Engineer: What surface does this nanobody cover on the Rap1a immunity protein domain-containing protein from Agrobacterium vitis? Here are the sequences, numbered sequentially rather than by an antibody scheme.

Target: MRLFFFVVLTALTGTPASALTSAELLQSDQNYARGYLWGALNSYLLLVSPEANGDNEKARASRLKCLQNAKINDRIFHQAVIGYINLNPRALTEDAVGPMIRTLIEICER

Starting nanobody: QVQLVESGGGLVQAEGSLRLSCLVSGDVSLDGYVGWYRQAPGKQREFVARILPADIIVYADSVRGRFTISKDNSKKTLYLQMGSLQPEDTAVYYCRLRSRGDYWGQGTQVTVSS

Predicted complex (target, then binder):
Amino acid sequence: MRLFFFVVLTALTGTPASALTSAELLQSDQNYARGYLWGALNSYLLLVSPEANGDNEKARASRLKCLQNAKINDRIFHQAVIGYINLNPRALTEDAVGPMIRTLIEICER
Amino acid sequence: QVQLVESGGGLVQAEGSLRLSCLVSGDVSLDGYVGWYRQAPGKQREFVARILPADIIVYADSVRGRFTISKDNSKKTLYLQMGSLQPEDTAVYYCRLRSRGDYWGQGTQVTVSS
């Protein structure tokens, strides 16, 4: 039974606990969803290899400055991602990281 | 039948101020993505300011600190308060609503003389 929700054997192929769909995110506890999204955002922005192309590093630096200028915190970002999903119903079946990235783009791009 | 109608444009001297309004009509709310864009002659349309869900406000670097975007949901009106205007702010200003659909106004001319 315990192997179903945090099965170590599935860590190599992606686990249910680490790959929430947008629908699952909407139904989850708000504190959990907030932490999940903030952690995913920080991993996306801050843990990229130094050997990444210069364009990727510029884009990341620009997005970090953008988030700072927009005064984005974990609570606000969570609500923005929820707002994106609600306005884009096709996102419900995607992994929540997809809508998260698109929300970042909406905040930081023209 | 969603319509966006801009108003408040005109001629103003440099360092002056102007307030643009965008009245939204039809079966739509301002809960989506709402914003202002501008297009100077011979240039591509560029982002100016946007309000996102959770009332996140974003400005283009060129207008940050000089322009203020706001909305009034009860009046279904989007505003752009423009201060410290410079000749390079001269453009047609468009409001945009992105919700279920993507709607644009027809634009209002802002001309800043030196």

Analyst: It covers a mostly helical patch, with hydrophobic target residues I72, I76, L87 and I107 and charged E106, E109 and R110. All structures and binding changes here are computed, not measured.

Engineer: The first round is R100->F in the binder's CDR3, where the arginine has no steady contact.

Analyst: That is predicted to be deleterious. The phenylalanine reaches target P89, so the contacts don't explain the loss.

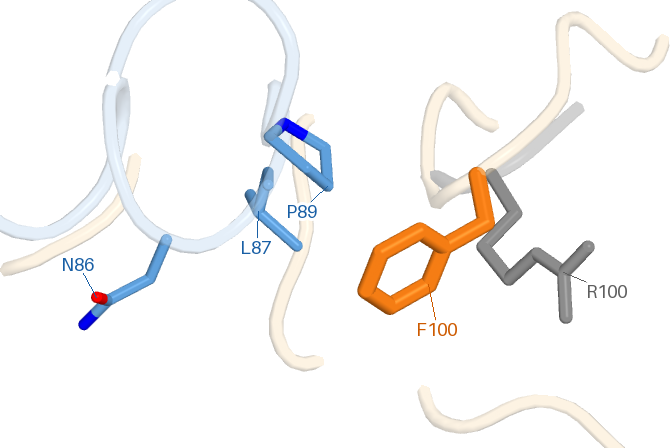
R100->F near target N86, L87 and P89, with the old side chain gray, the new one orange and target residues blue. In every panel, a dashed line is a polar contact in that particular model; the description keeps to bonds found in a majority of the models.

Engineer: What about V58->L in CDR2? The valine rests against target I107.

Analyst: Predicted binding is much weaker, with no reliable pose. The longer leucine may not fit there.

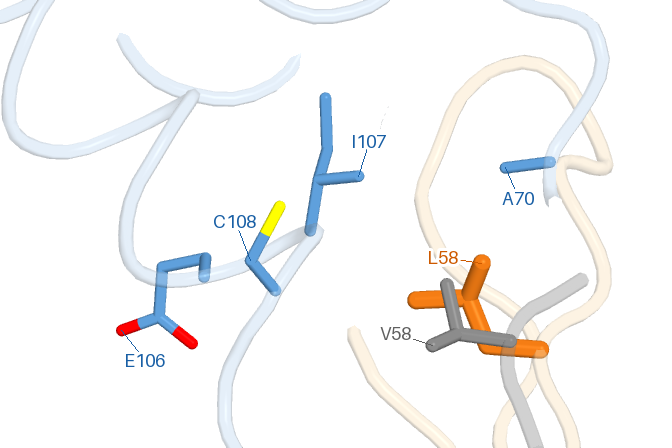
V58->L beside target A70, E106, I107 and C108.

Engineer: Y33 in CDR1 lies against target L87 and E106. How does Y33->F fare?

Analyst: It is predicted to be strongly deleterious, and the binder cannot be placed confidently. Only the hydroxyl is removed, suggesting that it matters, though no hydrogen bond is identified for it.

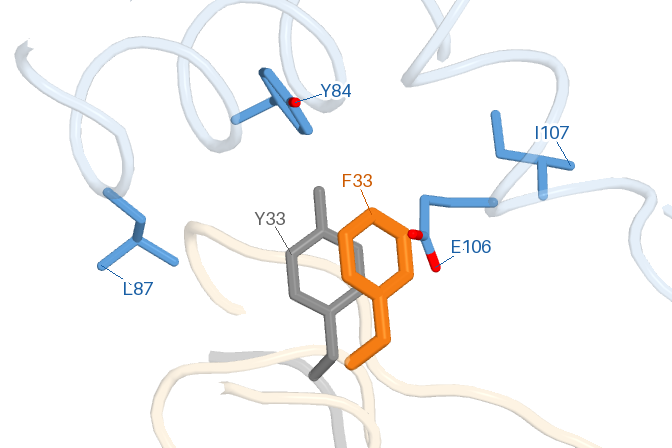
Y33->F among target Y84, L87, E106 and I107.

Engineer: And Y33->W, at the same contact?

Analyst: Predicted binding is far weaker, again without a dependable pose. A larger ring apparently cannot stand in for tyrosine.

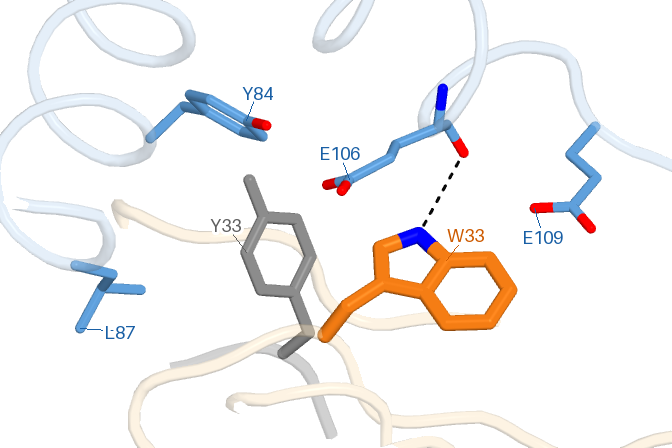
Y33->W with target Y84, L87, E106 and E109.

Engineer: Next is L52->I in CDR2, where leucine touches target E106 and I107.

Analyst: This is predicted to be beneficial and becomes the parent sequence, the design that further swaps build on. Isoleucine keeps the I107 contact, and branching nearer the backbone may suit that spot.

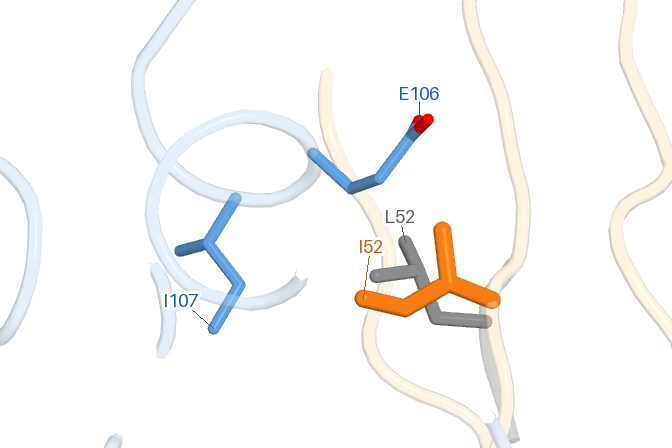
L52->I beside target E106 and I107.

Engineer: What about I56->V + R100->F? I56 in CDR2 meets target I72, I76 and I107, while R100 has no steady partner.

Analyst: Predicted binding is stronger, and both carry forward. V56 touches only I72, while F100 lies against target L87 and P89, plausibly covering hydrophobic surface. R100->F alone was unfavorable in the starting design and I56->V is never tested alone, so neither can take the credit.

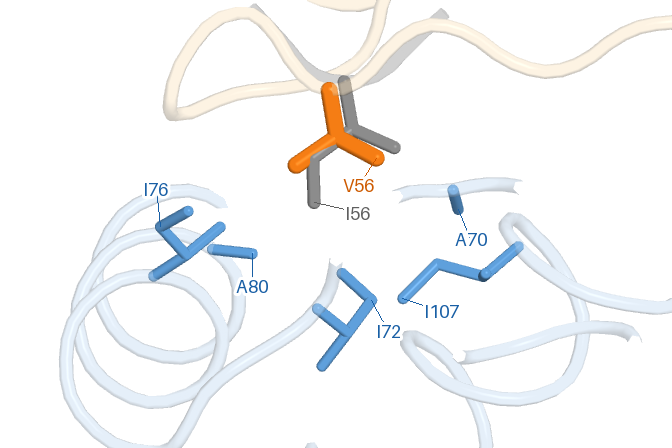
I56->V among target A70, I72, I76, A80 and I107.

Engineer: How does Y33->M do, replacing the ring against target L87 and E106?

Analyst: It is predicted to be highly deleterious, leaving the pose uncertain. A flexible chain probably cannot reproduce tyrosine's flat face and polar tip.

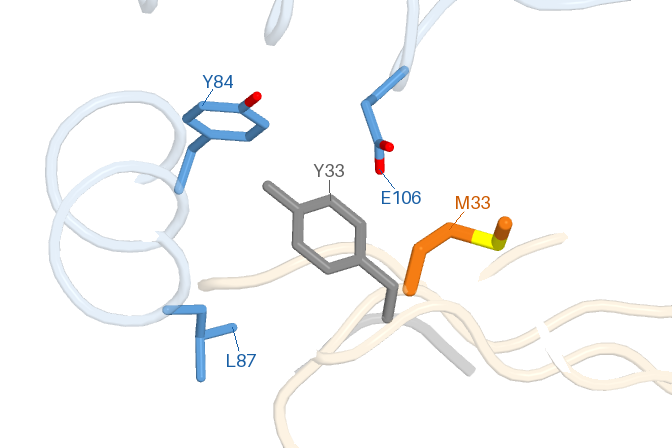
Y33->M near target Y84, L87 and E106.

Engineer: R50->D reverses a CDR2 charge. The arginine hydrogen-bonds to the backbone of target E106 and E109 and forms a salt bridge with E106.

Analyst: The swap is predicted to be neutral and isn't kept. D50 sits near the like-charged E106 but pairs with target R110, which also gains a hydrogen bond from binder Y37. Binder R98 now approaches R110's positive charge, and the I52 contact with E106 and F100 contact with P89 disappear. Gains and losses may cancel.

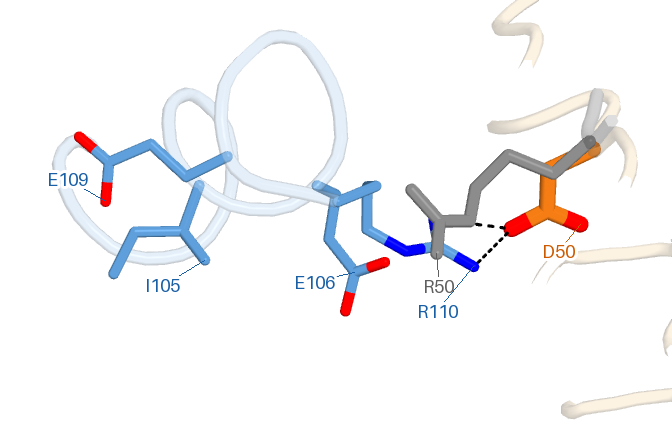
R50->D with target I105, E106, E109 and R110.

Engineer: Consider G32->Y + Y33->M in CDR1. The glycine grazes target L87, and the tyrosine contacts L87 and E106.

Analyst: Predicted binding is much weaker. Y32 still only grazes L87, and M33 retains just E106. The binder shifts, gaining some contacts but losing R50's salt bridge and V56's contact with target I72. Y33->M was already costly alone, and the neighboring tyrosine does not rescue it.

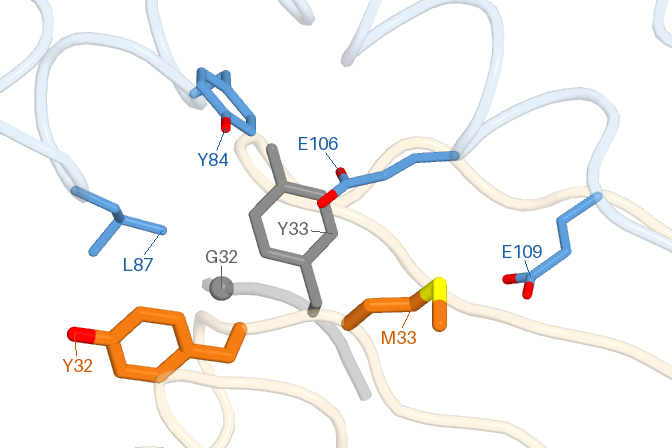
G32->Y + Y33->M near target Y84, L87, E106 and E109.

Engineer: And S99->Y in CDR3, where serine hardly reaches target L87?

Analyst: It is predicted to be beneficial and joins the parent sequence. The tyrosine rests against L87, probably burying hydrophobic surface that serine was too small to cover.

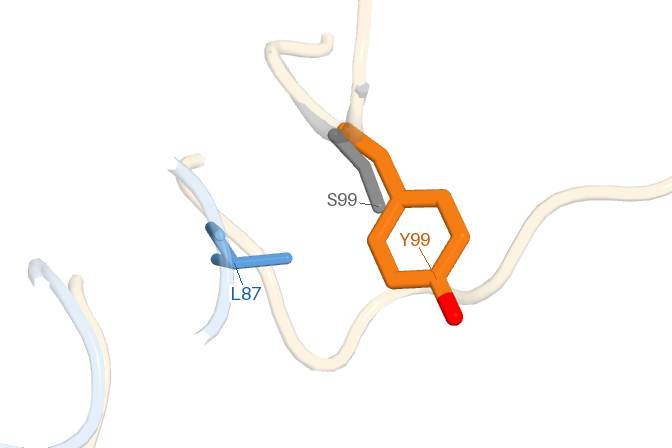
S99->Y beside target L87.

Engineer: What about I52->R + F100->Y? I52 currently touches target E106 and I107, and F100 touches L87 and P89.

Analyst: Together they are predicted to be strongly deleterious, with no trustworthy pose. Both add polarity at hydrophobic contacts, so either could be responsible.

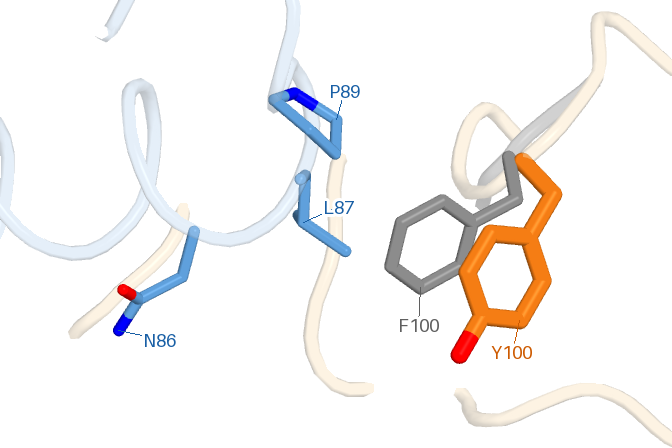
F100->Y overlaid on the parent's pose, with target N86, L87 and P89.

Engineer: Y33->N + V56->A shrinks the side chains against target L87 and E106, and against I72, respectively.

Analyst: Predicted binding is far weaker, and the placement is uncertain. Both may leave gaps. The other swaps at 33 make that position a suspect, but the effects aren't separated.

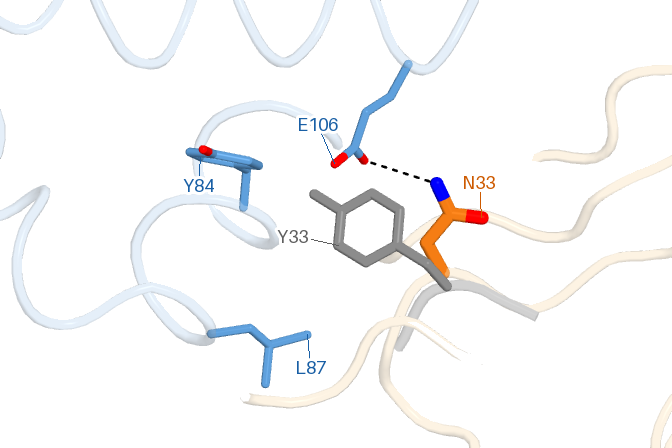
Y33->N near target Y84, L87 and E106.

Engineer: How about D31->N in CDR1? The aspartate only brushes target L87.

Analyst: It is predicted to be neutral, so the parent sequence stays. Asparagine is equally peripheral, which probably explains why the charge matters little.

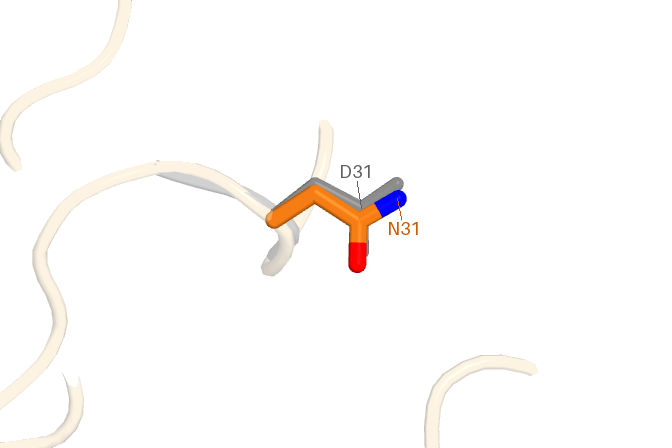
D31->N, with no target residue close enough to be drawn.

Engineer: Now Y33->L + V58->Y, changing the contacts with target L87 and E106, and with I107.

Analyst: The pair is predicted to be highly deleterious and gives no convincing pose. Losing the tyrosine at 33 or crowding position 58 could each account for it.

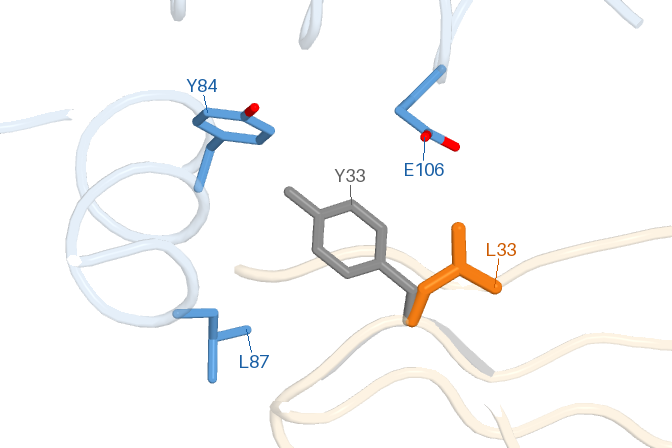
Y33->L overlaid on the parent's pose, with target Y84, L87 and E106.

Engineer: What does I52->L do, restoring leucine against target E106 and I107?

Analyst: Predicted binding is weaker. Leucine touches the same residues, but binder R50 loses its hydrogen bond to the target E109 backbone. With the earlier round, this suggests that shape matters here even at equal size.

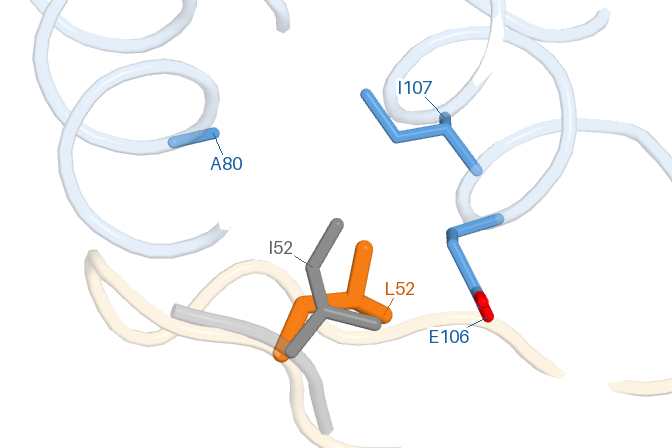
I52->L beside target A80, E106 and I107.

Engineer: And V56->Y, where valine touches target I72?

Analyst: Predicted binding is much weaker. Tyrosine contacts target I72 and I76 and hydrogen-bonds to the A70 and K71 backbone, but the binder shifts. Despite other new contacts, Y33 leaves target L87, and both R50's salt bridge and I52's contact with E106 are lost. The bulky ring probably displaces a better arrangement.

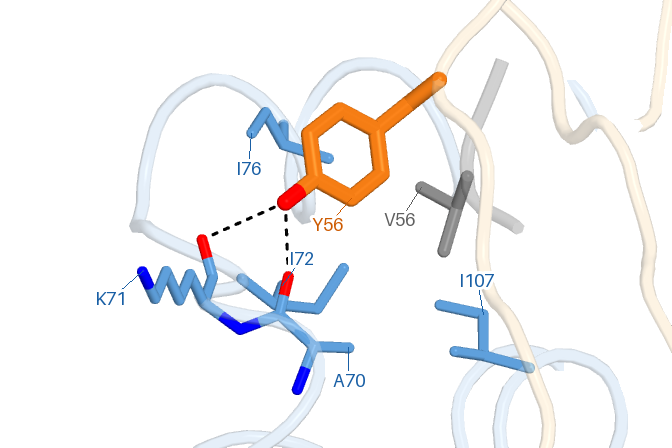
V56->Y among target A70, K71, I72, I76 and I107.

Engineer: Which design comes out best?

Analyst: The one carrying L52->I + I56->V + S99->Y + R100->F. Its predicted binding is much stronger than the starting design's, with a confidently modelled interface.

Its sequence is: QVQLVESGGGLVQAEGSLRLSCLVSGDVSLDGYVGWYRQAPGKQREFVARIIPADVIVYADSVRGRFTISKDNSKKTLYLQMGSLQPEDTAVYYCRLRYFGDYWGQGTQVTVSS

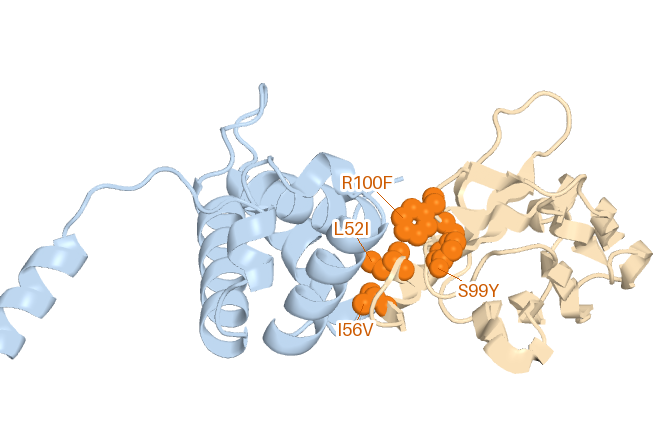
The final complex, with the target pale blue, the binder pale orange and the changed side chains as orange spheres.

Engineer: So what does this target want from a binder?

Analyst: The predictions favor tyrosine at binder position 33, against target L87 and E106, with aromatic rings at 99 and 100 covering L87 and P89, although F100 appears useful only alongside other swaps. In CDR2 they favor compact, branched hydrophobic residues: I52 and V58 against target I107, and V56 against I72. Binder R50 and R98 pair with target E106, though aspartate is tolerated at 50, as is asparagine at 31. They argue against replacing Y33, returning to leucine at 52, enlarging V58 or putting a bulky ring at 56, even when it adds contacts.